Fitting a nanobody to odorant binding protein 29

The site on odorant binding protein 29 of Cylas formicarius mixes oily methionines and leucines with polar glutamines and charged lysines, spread over helices and loops. A binder has to cover the oily groups without stranding the polar ones away from water. Every structure and binding effect described here is a prediction from computation, and none has been measured.

Target sequence, possibly one domain of the protein: MRAFILFAFVYSVTCQMKFSPEDLQIIMKHNPECQKESNAQQSMIMGVIQGQFVEDPALKKHILCLGKKLNYIDEDGKFDADVIREKLAQSISDSGKIEDLIGKCLTEKETAEETAYQSIKCMFDNLK

Starting nanobody: QVQLQESGGGLVQAGGSLRLSCAASGSTSSIEYMGWYRQAPGKQRELLASILRDGSTMYADSVKDRFTISRDNAKNTVYLQINSLKPEDTAVYYCNSAEPVRGFLSLEYWGQGTQVTVSS

The predicted pose of the binder on its target:
């Protein structure tokens, strides 16, 4: 009885990567504009908010577009590590862990779209 | 700490409507994001609609013409109006909220769900 109640309580509350309220406002504001550019289906876009990443070129283009609107990604599709480090420091006090995440997740891939997609997916996978 | 309680589910005929409610209690002043999800047996949980404190909304394409999310800040309650129901809408419907911890992390809270069953 007691173990069941404790298990249910712990299961109902999670701490995981989710976009900040400020970022969500920018994301939702620019979503229609980026959707015109990417042609990504809305279901795939909303899946990213849940941490679900399908392998679809339109989704990858969409993520790149929104990353630029958030000022996390430059025109070459490269993440600004200083911006990301500062954002991570707001929720993570261990600077060694922050540098490990940056080194693991902010790696260049063959295209800007793939770089943006894999970097965000990596952050979701490693912050949950 | 935030507690979420869904209500308003039940058995309904195809073509009918239901209004689902999600009442939030506890430390609700920091809640920015609230969302509605559903999960049918054997399927993954699906985000249907979300709403921010400023009233901004986002909908899945599959439901955007039939479902409407709204919030009543005075009651700390979020609603999902679900119209023109079809048998494929049968699922457990979950309310979710998030409060920022800052940066890229948030605390998520989930209700226990309310069953919606649509008969043909």
């Amino acid at each position: 009885m007691r173990a069941f109640i404790l298990f249910a309580f712990v299961y109902s509350v999670t701490c995981q990567m989710k976009f900040s309220p400020e970022d969500l406002q920018i994301i939702m504001k620019h979503n229609p504009e980026c959707q015109k550019e990417s042609n990504a289906q809305q279901s795939m876009i909303m899946g990213v908010i849940q941490g679900q990443f399908v392998e679809d070129p339109a989704l990858k283009k969409h993520i790149l577009c929104l990353g630029k609107k958030l000022n996390y990604i430059d025109e070459d599709g490269k993440f600004d590590a200083d911006v990301i480090r500062e954002k991570l420091a707001q929720s993570i006090s261990d600077s060694g862990k922050i540098e490990d995440l940056i080194g693991k997740c902010l790696t260049e891939k063959e295209t800007a779209e793939e770089t943006a997609y894999q970097s965000i997916k990596c952050m979701f996978d490693n912050l949950k | 700490q935030v507690q979420l309680q869904e209500s308003g589910g039940g058995l309904v005929q195809a073509g009918g409507s239901l209004r689902l409610s999600c009442a939030a209690s506890g430390s609700t002043s920091s809640i920015e994001y609230m969302g509605w999800y559903r999960q049918a047996p054997g399927k993954q949980r699906e985000l249907l609609a979300s709403i921010l404190r400023d009233g901004s909304t986002m909908y899945a394409d599959s439901v955007k013409d039939r479902f409407t999310i709204s919030r009543d800040n005075a009651k700390n309650t979020v609603y999902l109006q679900i119209n023109s129901l079809k048998p494929e809408d049968t699922a457990v419907y979950y309310c979710n909220s998030a409060e920022p911890v800052r940066g890229f992390l948030s605390l998520e809270y989930w209700g226990q769900g309310t069953q919606v069953t649509v008969s043909s």

Numbering runs sequentially along each chain, not by an antibody scheme. All changes are in the nanobody, whose binding loops are CDR1, CDR2 and CDR3. Each step modifies the working design, meaning the best so far.

Step 1 makes E32D in CDR1 and S106N in CDR3. Glu32 rests on the target's Pro21, while Ser106 pairs backbones with the target's Gln16 and lies against its Lys18. Would adopting this variant improve predicted binding?

Result: No, it is a setback. No reliable pose emerges, so neither change can be singled out.

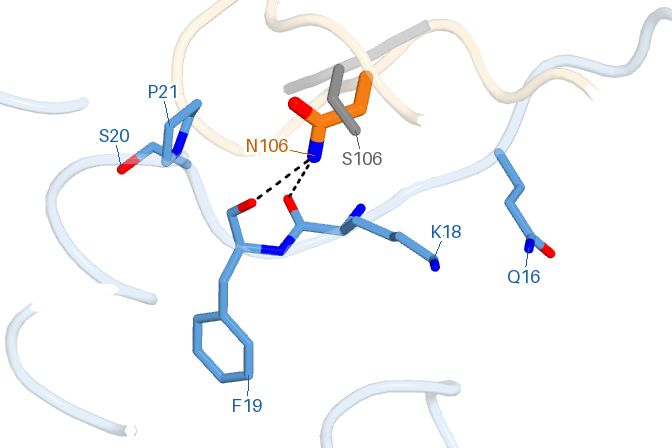
S106N near the target's Gln16 and Lys18, with the old side chain gray, the new one orange and target residues blue. Each close-up shows one of several predicted models, with close polar atoms joined by dashes; the text counts only contacts that most of the models share.

Step 2 makes M58I and Y59F in CDR2. Met58 nestles against the target's Met28, Asn31 and Met46, and the Tyr59 backbone hydrogen-bonds to its Gln42. Can these changes be regarded as beneficial in the model?

Result: No, they are detrimental, and the placement becomes uncertain. Branched isoleucine may lack methionine's flexible reach, though the lost tyrosine hydroxyl could also matter.

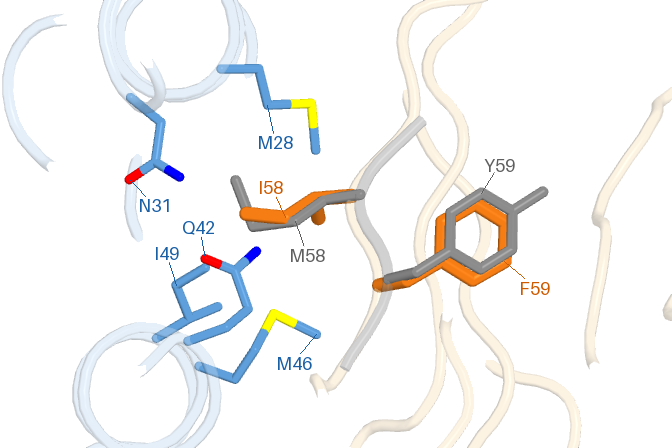
M58I and Y59F beside the target's Met28, Asn31, Gln42 and Met46.

Step 3 makes E32F and, in CDR3, L105K. Glu32 meets the target's Pro21, and Leu105 its Ser91. Which is predicted to bind more tightly, variant or working design?

Result: Neither; they look equivalent, so the working design stays. Phe32 covers the target's Ser20 and Pro21, while Lys105 only grazes its Met17 and Leu127. Gains and losses around the target's Met17 and Lys18 may cancel.

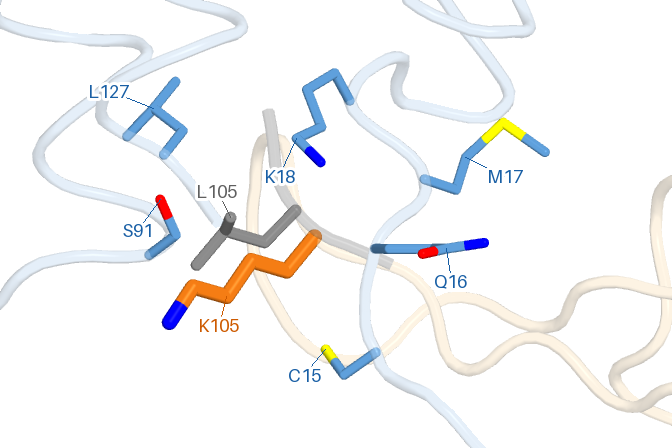
L105K among the target's Met17, Ser91 and Leu127.

Step 4 combines E32L with G103Y in CDR3. Glu32 touches the target's Pro21, and the Gly103 backbone hydrogen-bonds to its Gln90. Would switching improve the modelled binding?

Result: No, it sets binding back, with no dependable pose. Since position 32 can take a large ring, suspicion falls on the loss of glycine's compactness and flexibility.

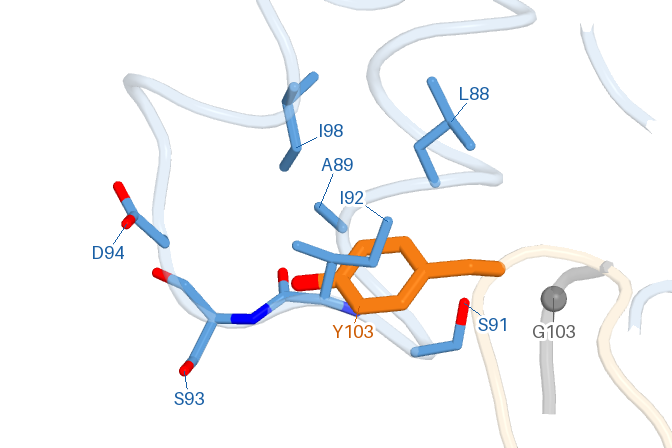
G103Y, laid onto the earlier design's pose, near the target's Leu88, Ser91 and Ile92.

Step 5 makes E32D, D54S, L105T and S106A. Glu32 contacts the target's Pro21, CDR2's Asp54 brushes its Gln25, Leu105 meets its Ser91, and Ser106 lies along its Gln16 and Lys18. Is this set expected to benefit binding?

Result: No, it is detrimental. Without a trustworthy pose, contacts cannot explain why.

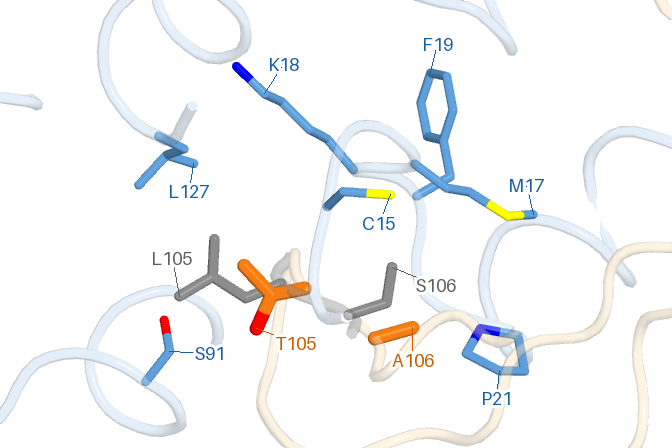
L105T and S106A near the target's Met17, Lys18 and Ser91.

Step 6 makes R102M and G103D in CDR3. Both old residues engage the target's Gln90, Arg102 by packing and Gly103 through its backbone. Which design should bind more tightly, by prediction?

Result: The working design; the variant finds no convincing pose. Losing glycine may again constrain the loop, though the shift toward negative charge is another candidate.

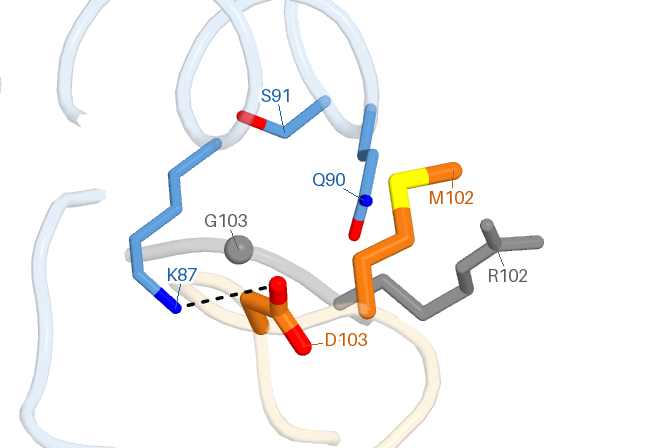
R102M and G103D facing the target's Lys87, Gln90 and Ser91.

Step 7 makes D54G and T57S in CDR2. Asp54 and Thr57 only skim the target's Gln25 and Met28, respectively. Would this swap improve computed binding?

Result: No, it is a setback, and the pose is unresolved. Such faint contacts hardly explain it; perhaps the loop becomes too loose.

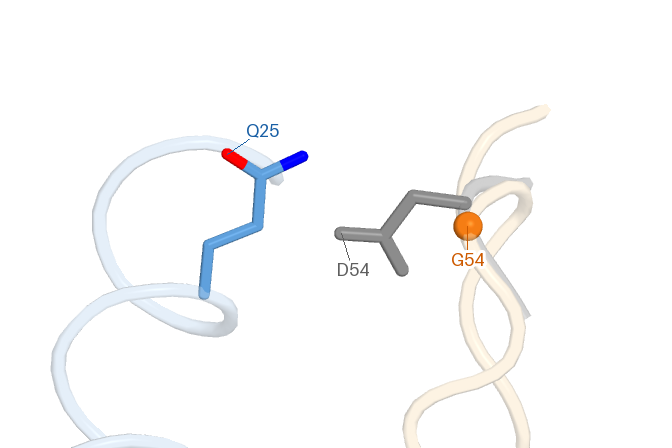
D54G beside the target's Gln25.

Step 8 makes A98G and E108D in CDR3. Ala98 has no steady target contact. Glu108 forms a salt bridge with the target's Lys18, hydrogen-bonds to its Gln16 and pairs backbones with its Thr14. Does the model count these changes as beneficial?

Result: No, they are detrimental, leaving no secure pose. Aspartate keeps the charge but has less reach, and glycine may slacken the loop.

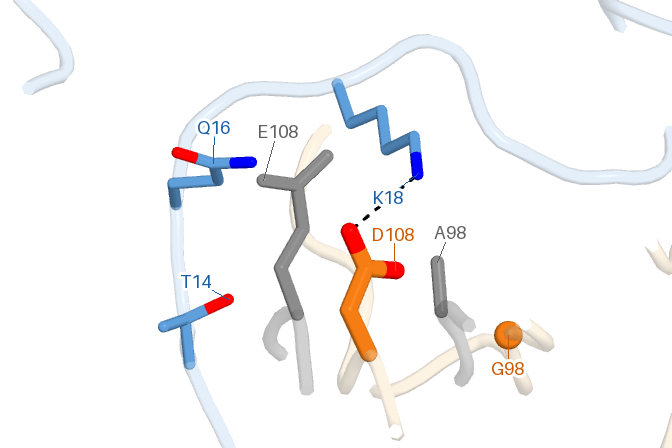
E108D and A98G with the target's Thr14, Gln16 and Lys18.

Step 9 makes T57L, Y59W, G103D and L105V. Thr57 grazes the target's Met28, the Tyr59 and Gly103 backbones bond to its Gln42 and Gln90, and Leu105 leans on its Ser91. Does the prediction favor the variant or the working design?

Result: The working design. The variant cannot be placed reliably. It shares G103D with step 6, which is suggestive but does not isolate that change.

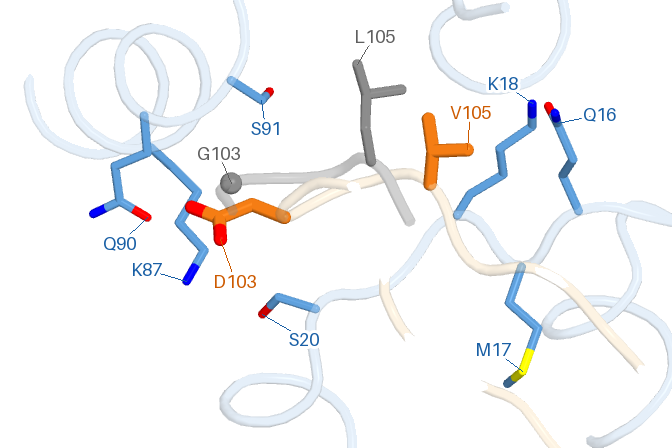
G103D and L105V near the target's Met17, Gln90 and Ser91.

Step 10 makes E32D, T57L and, in CDR3, L107V and Y109R. Glu32 sits on the target's Pro21, Thr57 brushes its Met28, and Leu107 and Tyr109 contact its Cys15 and Val13. Would taking this variant improve predicted binding?

Result: Yes, it is an improvement, and all four changes enter the working design. Asp32 and Leu57 keep the old contacts, while Val107 and Arg109 only skim the target's Ser12 to Cys15 stretch. Elsewhere, Asp54 and Ser56 settle against the target's Gln25 and Met28, and Arg102 bonds to its Ser91 backbone, although framework hydrogen bonds to its Gln50 are lost. The gain may come from this reseating. E32D and T57L also appeared in earlier setbacks, so their company evidently matters.

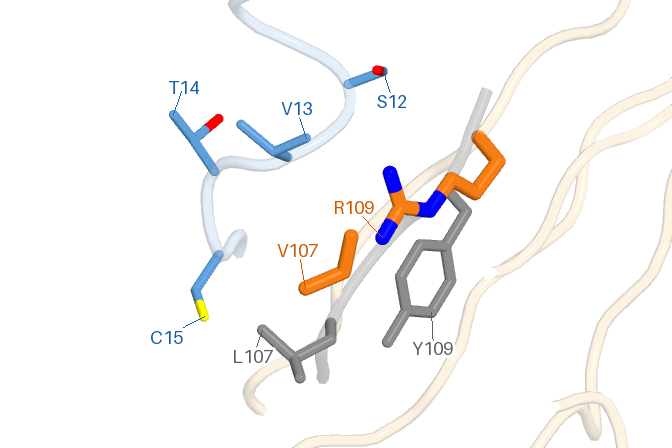
L107V and Y109R along the target's Ser12, Val13, Thr14 and Cys15.

Step 11 makes Y33Q in CDR1 and S50G in CDR2. Tyr33 lightly touches the target's Lys18, Leu24, Ile49 and Gln50, and Ser50 its Met28 and Met46. Can the pair be considered beneficial to modelled binding?

Result: No, it is strongly detrimental, with no credible pose. The tyrosine ring may fill a partly oily space that glutamine cannot, though Ser50 is lost too.

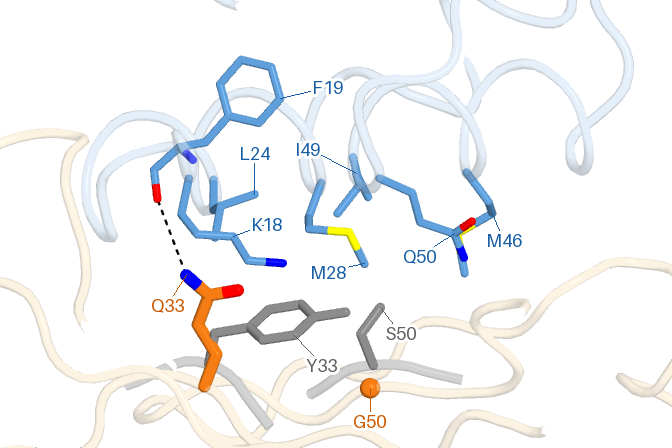
Y33Q and S50G facing the target's Lys18, Leu24, Met28 and Ile49.

Step 12 makes S56R, P100E, G103S and S106K. CDR2's Ser56 rests on the target's Met28. In CDR3, Pro100 and Gly103 graze the target's Pro21, Gly103 also skimming its Ser20, Gln90 and Ser91, and Ser106 follows its Gln16 and Lys18. Which design has the tighter predicted binding?

Result: The working design, by far. The variant has no settled pose. Bulky charged groups may crowd the interface, and replacing proline and glycine could reshape CDR3.

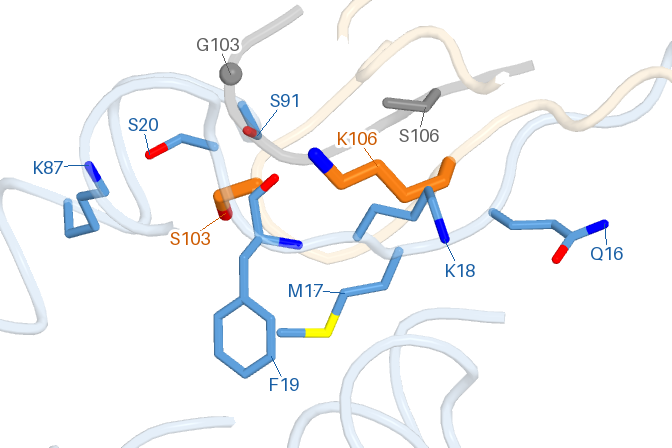
S106K and G103S, laid onto the earlier design's pose, near the target's Gln16, Lys18 and Ser91.

Step 13 makes L52V and S56N in CDR2. Leu52 lies against the target's Leu24, Gln25 and Met28, and Ser56 against that same methionine. Would the exchange improve computed binding?

Result: Yes, greatly, and both changes are carried forward. Val52 keeps all three neighbors, and Asn56 reaches the target's Lys29 as well as its Met28. The pose shifts, bringing Tyr33 onto the target's Lys18, Leu24 and Met28 at the cost of some hydrogen bonds. Smaller valine may let the helix sit closer while asparagine extends the contact, but their shares cannot be separated.

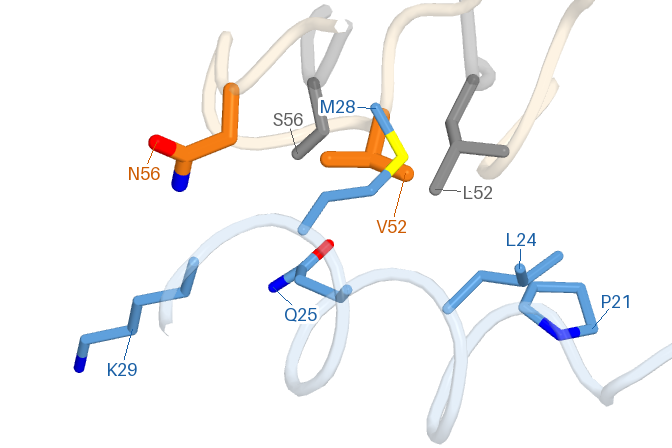
L52V and S56N against the target's Leu24, Gln25, Met28 and Lys29.

Step 14 makes A98R and S106N. Ala98 now touches the target's Pro21. Ser106 pairs backbones with the target's Lys18, and its hydroxyl bonds to the backbone of that lysine and the adjoining Phe19. Are these changes predicted to be beneficial?

Result: No, they are severely detrimental, and no firm pose remains. Arginine may not fit alanine's space, and asparagine may miss serine's short hydrogen bonds.

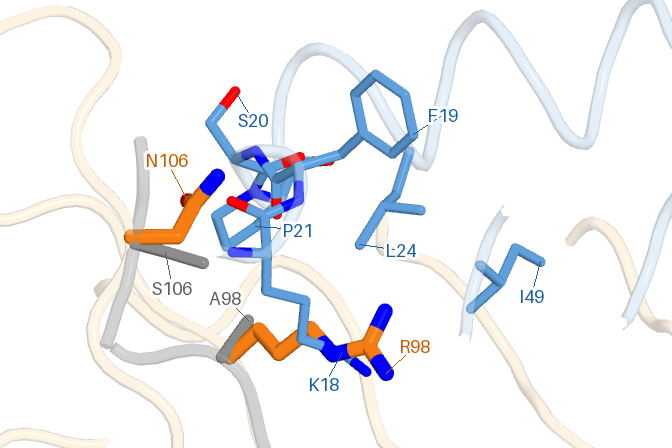
S106N and A98R, laid onto the earlier design's pose, near the target's Lys18, Phe19 and Pro21.

Step 15 makes D32E, S50E, R53H and F104Y. Asp32 contacts the target's Pro21, while CDR2's Ser50 and Arg53 brush its Met28 and Gln25. CDR3's Phe104 tucks against the target's Lys87, Leu88 and Leu127 and pairs backbones with its Ser20. Which design is expected to hold on more tightly?

Result: The working design, by a wide margin; the variant's placement is unreliable. A charge at 50 or a hydroxyl at 104 might be costly to bury in oily surroundings.

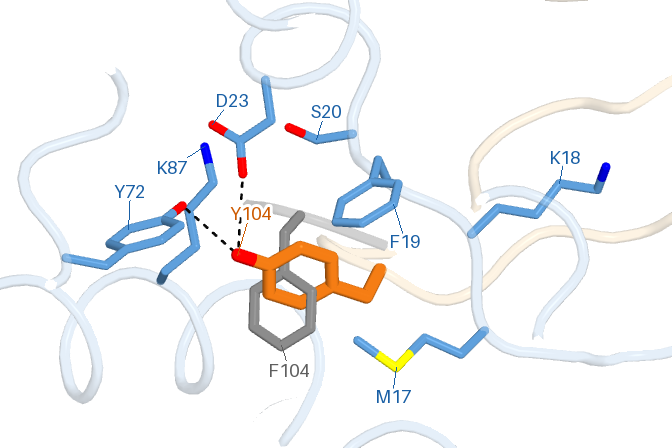
F104Y near the target's Ser20, Asp23, Tyr72 and Lys87.

Step 16 makes the reversions N56S and R109Y. Asn56 spans the target's Met28 and Lys29, while Arg109 has no consistent partner. Would going back improve predicted binding?

Result: No, it is a large setback. Ser56 loses the target's Lys29, and Tyr109 merely grazes its Thr14. Tyr33 also leaves the target's Lys18, and framework residues Tyr37 and Leu47 lose packing with its Gln50 and Ile49. Asparagine's reach may help hold the pose, though Arg109 could contribute indirectly.

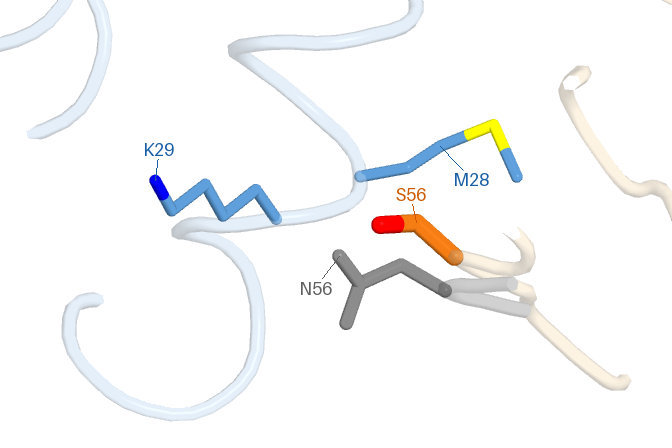
N56S beside the target's Met28 and Lys29.

Step 17 makes L57T and S106N. Leu57 skims the target's Met28, and Ser106 bonds to the backbone of its Lys18 and Phe19. Does this pair benefit binding in the model?

Result: No, it is detrimental. Thr57 keeps its faint contact, but Asn106 loses the hydrogen bonds and only brushes the target's Gln16 and Met17. Phe104 also loses its backbone pairing with the target's Ser20. The likelier cause is asparagine disturbing CDR3's alignment with the target loop.

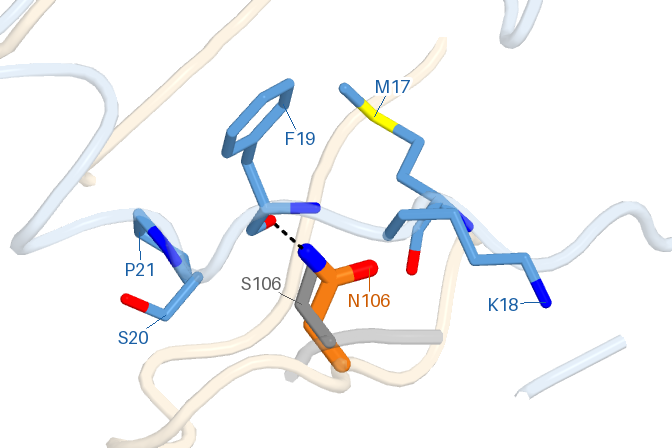
S106N near the target's Met17, Lys18 and Phe19.

Step 18 makes S50G, V52S, L57S and E108D. Ser50 and Leu57 graze the target's Met28, Val52 covers its Leu24, Gln25 and Met28, and Glu108 forms a salt bridge with its Lys18. Which is predicted to bind more tightly, variant or working design?

Result: The working design, by a long way. Asp108 keeps the salt bridge, and Gly50 and Ser57 still graze the methionine, but Ser52 retains only the target's Gln25. Tyr33, Tyr37 and Ala98 lose contacts too. The loss of oily cover on the helix is the most plausible cause.

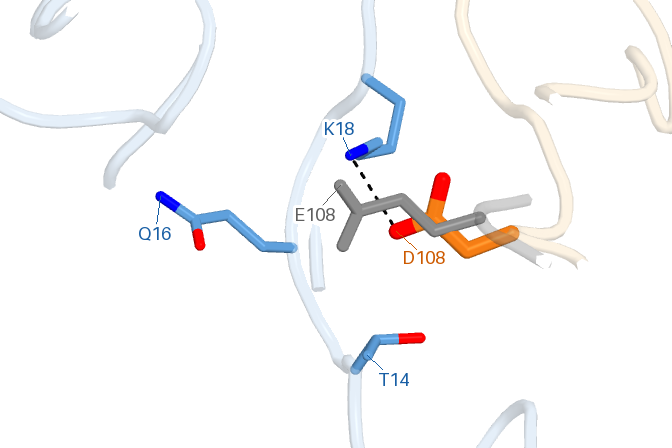
E108D beside the target's Thr14, Gln16 and Lys18.

The best design overall comes from step 13 and carries E32D, L52V, S56N, T57L, L107V and Y109R. It is predicted to bind far better than the start, with moderate confidence in the modelled interface.

Final nanobody: QVQLQESGGGLVQAGGSLRLSCAASGSTSSIDYMGWYRQAPGKQRELLASIVRDGNLMYADSVKDRFTISRDNAKNTVYLQINSLKPEDTAVYYCNSAEPVRGFLSVERWGQGTQVTVSS

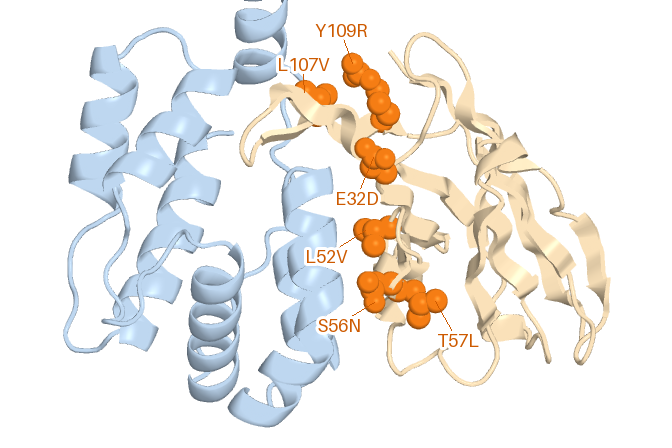
The whole final complex, with the target pale blue, the binder pale orange and side chains that differ from the start as orange spheres.

The predictions favor a binder that covers the target's helix from Pro21 to Asn31, although no change was tested alone. That means a compact oily valine at binder position 52 and an aromatic tyrosine at 33 over the target's Leu24 and Met28, asparagine at 56 reaching its Lys29, and flexible methionine at 58 between its Met28 and Met46. Framework Tyr37 and Leu47 extend the cover to the target's Ile49 and Gln50.

In CDR3, the predictions favor glycine at 103, phenylalanine at 104 against the target's Leu88 and Leu127, a small serine hydroxyl at 106 for the backbone of its Lys18 and Phe19, and an acidic side chain at 108 for that lysine's charge. Binder position 32 appears more forgiving. The predictions argue against replacing Gly103 or Ser106, putting bulky charged groups at 50 or 98, and stripping CDR2 of the oily side chains that face the target's helix.